Student: The target is a DUF192 domain-containing protein from Flavobacteriaceae: MKKLKRILSVGAIFGILFSCADEVKNTSIETDEIEFAKEGELFLLKAGDTLQKLDIEFAETSYEQQTGLMYRKSMQENQAMLFVYPEETMHSFYMKNTYIPLDLVFFGKDSTIVSFQENATPLDETSLPSKVPAQFILEVNAGKVEQWNLAEGDKMAISRN

The starting design is a 72-residue minibinder: SILEEELEIVKEELRGFGVDPAELAAAPPGRMRSFSINYDLEEFEEAFKLFVEFNHLQEAIQKQQEEEQQQQ

How does it sit?

Tutor: A binder loop lies against target residues Ser62 to Tyr71, a short strand pairs with target Met90 to Ser92, and the second helix covers target Tyr94. All structures and binding outcomes here are computed predictions, not measurements. Each design modifies the best so far, called the reference, and residues are the binder's unless marked as the target's.

Student: Helix residue Glu45 hydrogen-bonds to target Ser127. Should I expect arginine in its place to boost binding?

Tutor: No, expect a decline. No reliable pose emerges, so losing that hydrogen bond is only a possible cause.

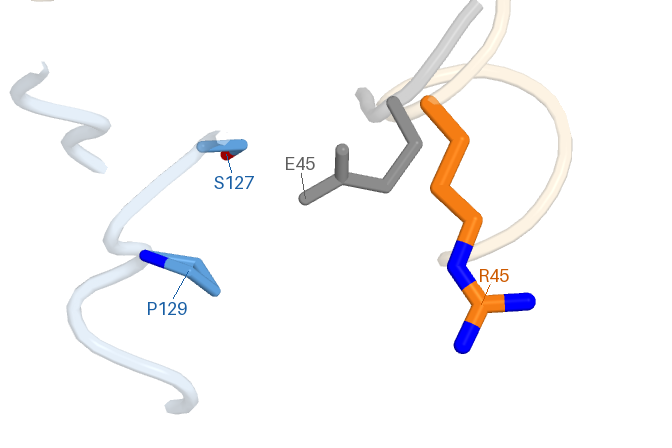
Arginine in place of Glu45 near target Ser127 and Pro129, with the old side chain gray, the new orange and target residues blue. These views use one predicted model apiece and draw its polar contacts as dashes; the text goes by what most predictions agree on, which may be fewer bonds.

Student: Ala27 rests on target Gln66, and Leu41 grazes target Met90 and Pro129. Are leucine in place of Ala27 and tyrosine in place of Leu41 bad news?

Tutor: Neither good nor bad, by prediction. Leu27 keeps the loop contact, and Tyr41, on the helix, packs against target Met90, Pro129 and Lys131. Ser34 loses its hydrogen bond to target Gln65, perhaps offsetting the added packing.

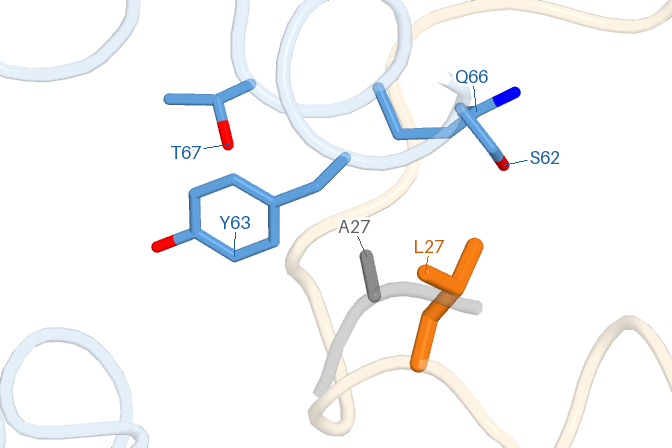
Leucine in place of Ala27, with target Ser62, Tyr63, Gln66 and Thr67.

Student: Strand residue Phe35 pairs backbones with target Ser92. Does glutamate in its place strengthen binding?

Tutor: No, predicted binding weakens, and the binder's placement becomes uncertain. Glutamate has the same backbone groups, so the side chain probably matters too.

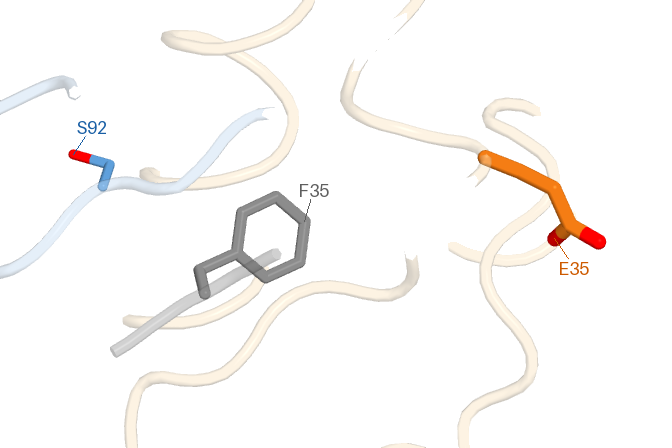
Glutamate in place of Phe35, overlaid on the reference pose beside target Ser92.

Student: Loop residue Ala26 lies against target Ser62. Say whether serine in its place raises binding.

Tutor: It doesn't; modelled binding is flat. Ser26 only brushes target Ser62 and Gln66, suggesting that alanine's packing contributes little here.

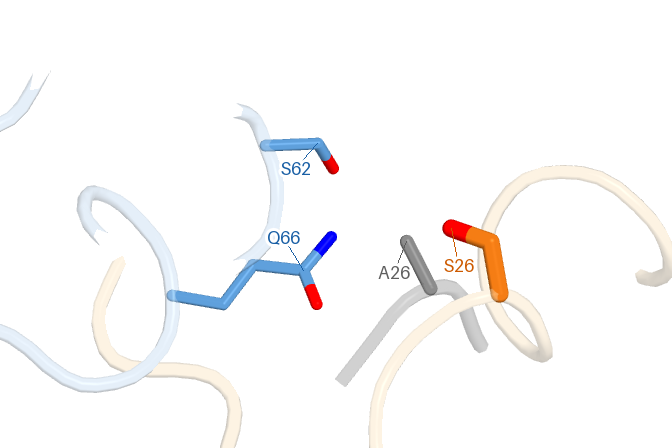
Serine in place of Ala26 near target Ser62 and Gln66, with the old binder overlaid on the new pose.

Student: Loop residue Arg33 bonds to target Gln66, Tyr94 and Thr98 and forms a salt bridge with target Glu139, while Phe35 pairs with target Ser92. What is the expected outcome of glutamate in place of Arg33 with leucine in place of Phe35?

Tutor: Probably diminished binding, with no dependable pose. Repulsion from target Glu139 is plausible, but the replacements' effects cannot be separated.

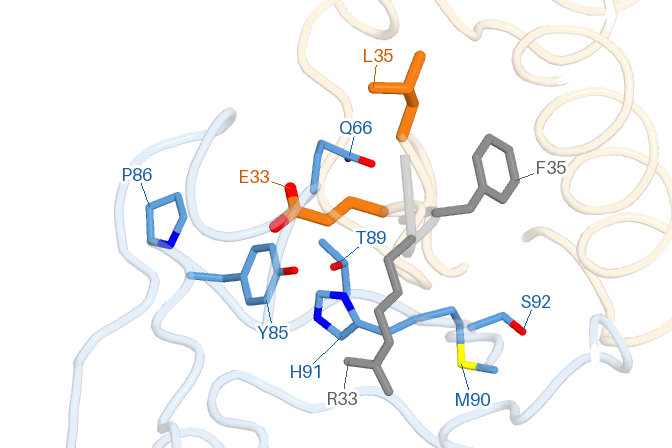
Glutamate in place of Arg33 and leucine in place of Phe35, overlaid on the reference pose near target Gln66, Tyr85 and Ser92.

Student: Arg31 leans on target Tyr71, and His56 hydrogen-bonds to target Glu125. What's the outcome of glutamine in place of Arg31 with aspartate in place of His56?

Tutor: A large predicted improvement, making this the reference. Gln31 keeps the loop's contact with target Tyr71. On the helix, Asp56 forms a salt bridge with target Lys96, despite the like charge of target Glu125 nearby. The backbones of Ala26 and Ala27 gain hydrogen bonds to target Gln66, while Phe51 leaves target Tyr94. The new bonds may explain the gain, though neither replacement can be credited alone.

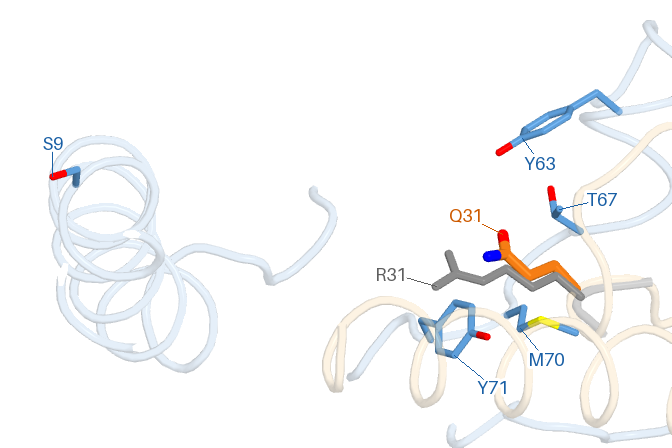
Glutamine in place of Arg31, with target Tyr63, Thr67, Met70 and Tyr71.

Student: Strand residue Ile37 pairs backbones with target Met90. Should I expect glycine in its place to boost binding?

Tutor: Yes, a boost is likely, and this becomes the reference. Gly37 keeps the pairing and adds a backbone hydrogen bond to target Thr89, against which Asn38 stops packing. Glycine's flexibility may let the strand's end fit better.

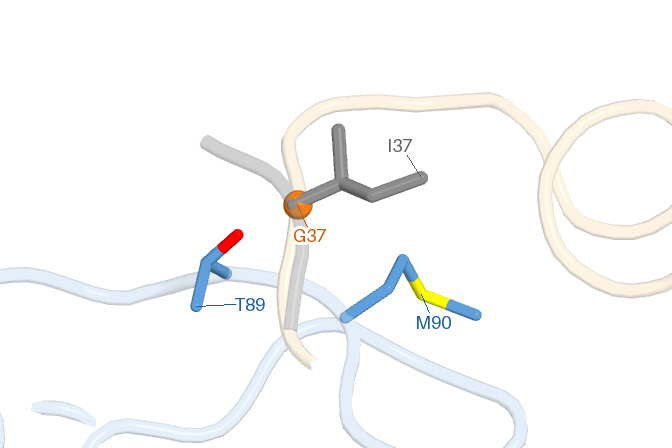
Glycine in place of Ile37, with target Thr89 and Met90.

Student: Helix residue Phe44 covers target Met90, His91 and Ser92. Is methionine in its place bad news?

Tutor: No, it's good news for predicted binding, and it is carried forward. Met44 covers the same residues, and Phe48 now reaches target Phe93. A flexible hydrophobic chain may help the helix settle.

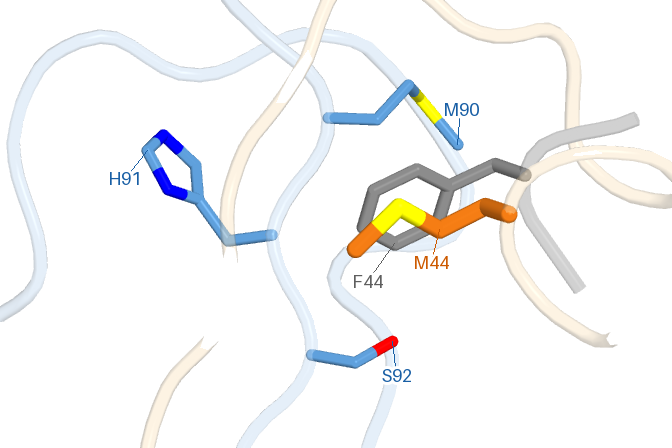
Methionine in place of Phe44, with target Met90, His91 and Ser92.

Student: Arg33 still bonds to target Gln66, Tyr94, Thr98 and Glu139. Does tyrosine in its place strengthen binding?

Tutor: No, computed binding gets much weaker. The pose shifts, and Tyr33 trades that network for a backbone pairing with target Ser92. A neutral ring presumably cannot stand in for arginine's charged, hydrogen-bonding tip.

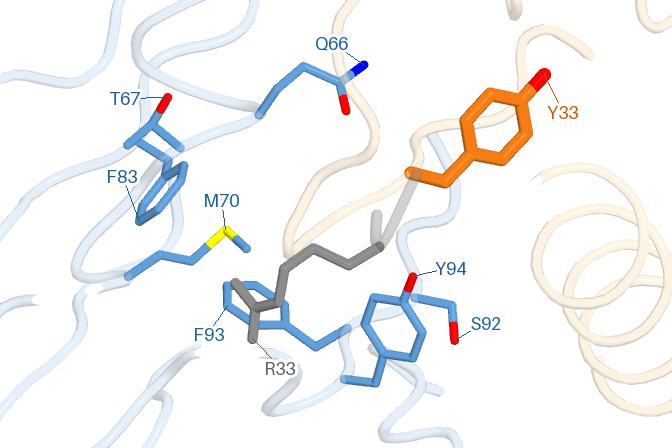
Tyrosine in place of Arg33, with target Gln66, Met70, Ser92 and Tyr94.

Student: Gly30 skims target Met70, Lys96 and Asn97, while Gln70 has no lasting contact. Say whether proline in place of Gly30 with arginine in place of Gln70 raises binding.

Tutor: It doesn't; predicted binding falls sharply. Pro30 grazes target Thr67, and Arg70 stays free. Leu24 and Ala26 lose their backbone bonds to target Gln66. Rigid proline may distort the loop, though its effect isn't isolated.

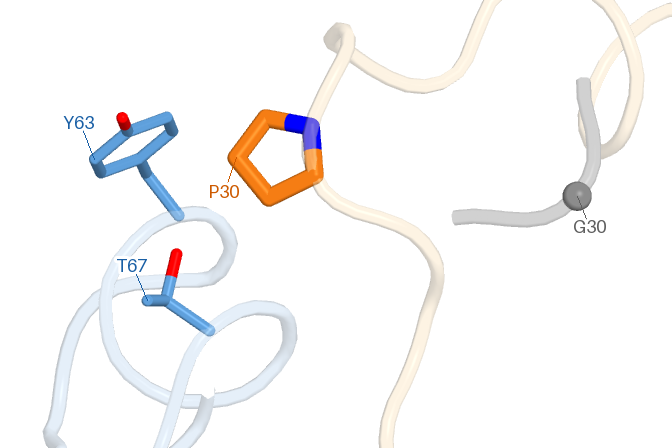
Proline in place of Gly30 near target Tyr63 and Thr67, with the old binder overlaid on the new pose.

Student: Helix residue Glu59 forms a salt bridge with target Lys96. What is the expected outcome of isoleucine in its place, with tyrosine in place of the unengaged Gln70?

Tutor: Probably diminished binding. Ile59 hardly reaches target Lys96, and Tyr70 finds no steady partner. Although Gln31 gains a hydrogen bond to target Tyr63, the lost charge pair may matter more; neither replacement is tested alone.

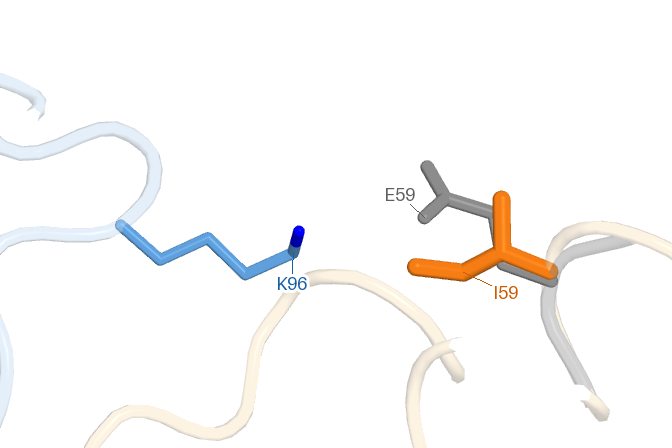
Isoleucine in place of Glu59 near target Lys96, with the old binder overlaid on the new pose.

Student: On the helix, Val52 sits against target Tyr94, and Gln71 is free. What's the outcome of arginine in place of Val52 with glutamate in place of Gln71?

Tutor: No meaningful predicted shift, so the reference stands. Arg52 keeps the packing and hydrogen-bonds to the backbone of target Glu125, Ser36 bonds to target Tyr85, and Glu71 stays free. Extra bonds need not bring a gain.

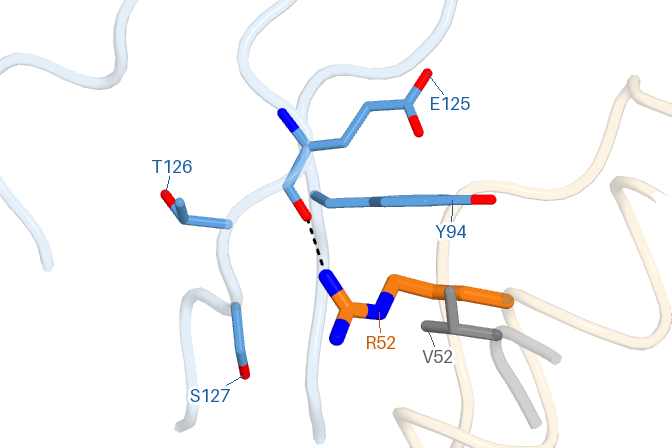
Arginine in place of Val52, with target Tyr94, Glu125, Thr126 and Ser127.

Student: Ala25 brushes target Gln66, and Val52 meets target Tyr94. Should I expect a boost from glutamate in place of Ala25 with leucine in place of Val52?

Tutor: No, expect a steep decline. Glu25 has no steady contact, and Leu52 still meets target Tyr94. Leu24 and Ala26 lose their bonds to target Gln66, suggesting a loosened loop.

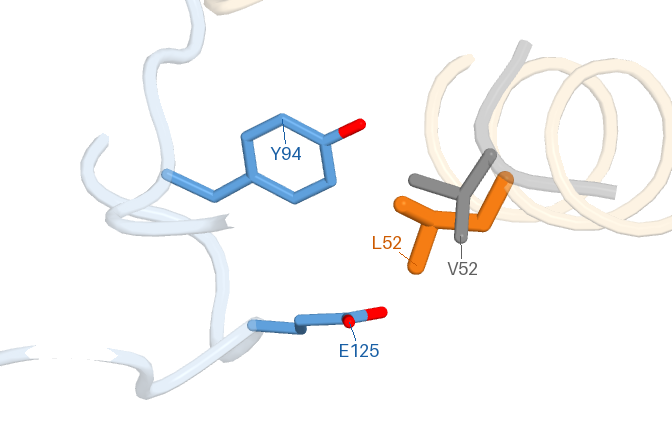
Leucine in place of Val52, with target Tyr94 and Glu125.

Student: Is leucine in place of Val52 alone, at that contact with target Tyr94, bad news?

Tutor: Yes, very bad news in the prediction, so the drop doesn't require Glu25. Leu52 keeps the packing, yet the same loop bonds vanish as Arg33 and Ser34 gain contacts with target Gln66. Size alone can't explain it, since arginine is tolerated, and the local contacts leave the cause unclear.

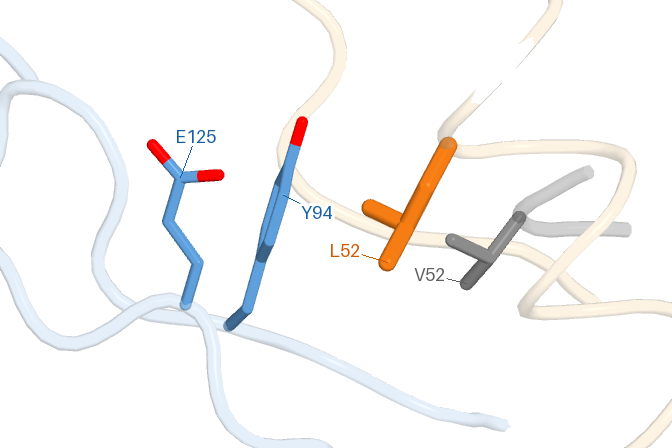
Leucine in place of Val52, beside target Tyr94 and Glu125.

Student: Loop residue Met32 rests on target Gln66 and bonds through its backbone to target Tyr94, while Gln72 is free. Does isoleucine in place of Met32 with tyrosine in place of Gln72 strengthen binding?

Tutor: No, modelled binding gets far weaker. Ile32 keeps those contacts, Tyr72 stays free, and Phe48 leaves target Phe93. That hardly explains so large a fall, and either replacement could contribute.

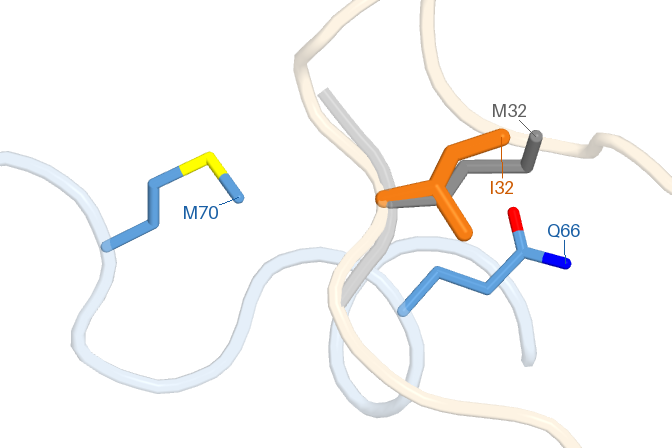
Isoleucine in place of Met32, with target Gln66 and Met70.

Student: Phe35 pairs with target Ser92, and Asn38, just past the strand, skims target Glu87 to Thr89. Say whether glutamine in place of Phe35 with histidine in place of Asn38 raises binding.

Tutor: It doesn't; it greatly lowers predicted binding, leaving no trustworthy pose. Every design lacking Phe35 loses a reliable pose, so its ring may support the strand, though His38 could share the blame.

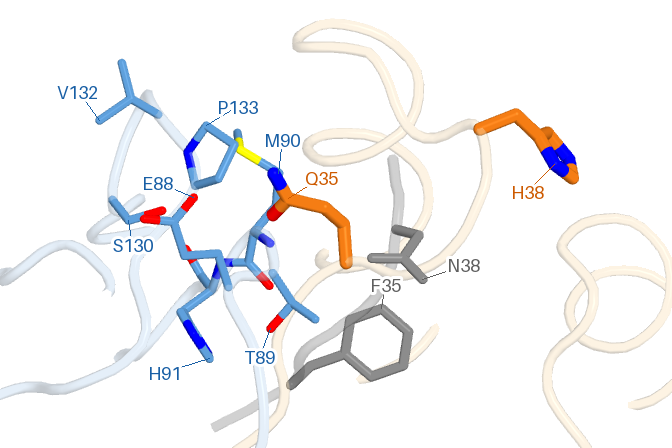
Glutamine in place of Phe35 and histidine in place of Asn38, overlaid on the reference pose near target Glu88 to His91.

Student: Which design is best overall?

Tutor: The one with glutamine in place of Arg31, glycine in place of Ile37, methionine in place of Phe44 and aspartate in place of His56. It has a confident interface and is predicted to bind far better than the start: SILEEELEIVKEELRGFGVDPAELAAAPPGQMRSFSGNYDLEEMEEAFKLFVEFNDLQEAIQKQQEEEQQQQ

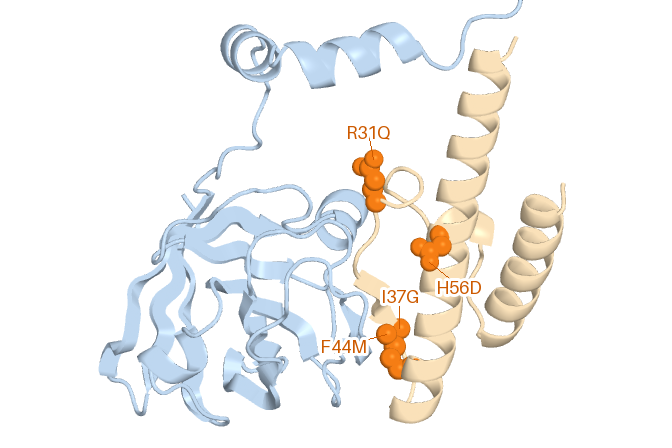
The final complex, with the target pale blue, the binder pale orange and side chains that differ from the start as orange spheres.

Student: What does this target want from a binder?

Tutor: The predictions favor a loop whose backbone bonds to target Gln66, with Arg33 reaching target Thr98 and Glu139. They favor a strand paired with target Met90 to Ser92, carrying aromatic Phe35 and flexible Gly37. On the helix, they favor hydrophobic Met44, Phe48 and Val52 over target Met90 to Tyr94, and acidic side chains at 56 and 59 beside target Lys96, though that last evidence comes from paired replacements.

They disfavor replacing Arg33 or Phe35, arginine at 45 and leucine at 52, and, less certainly, proline at 30 and isoleucine at 32. Several of the steepest predicted declines coincide with lost bonds from Leu24 and Ala26 to target Gln66, so check that loop even when a replacement lies elsewhere.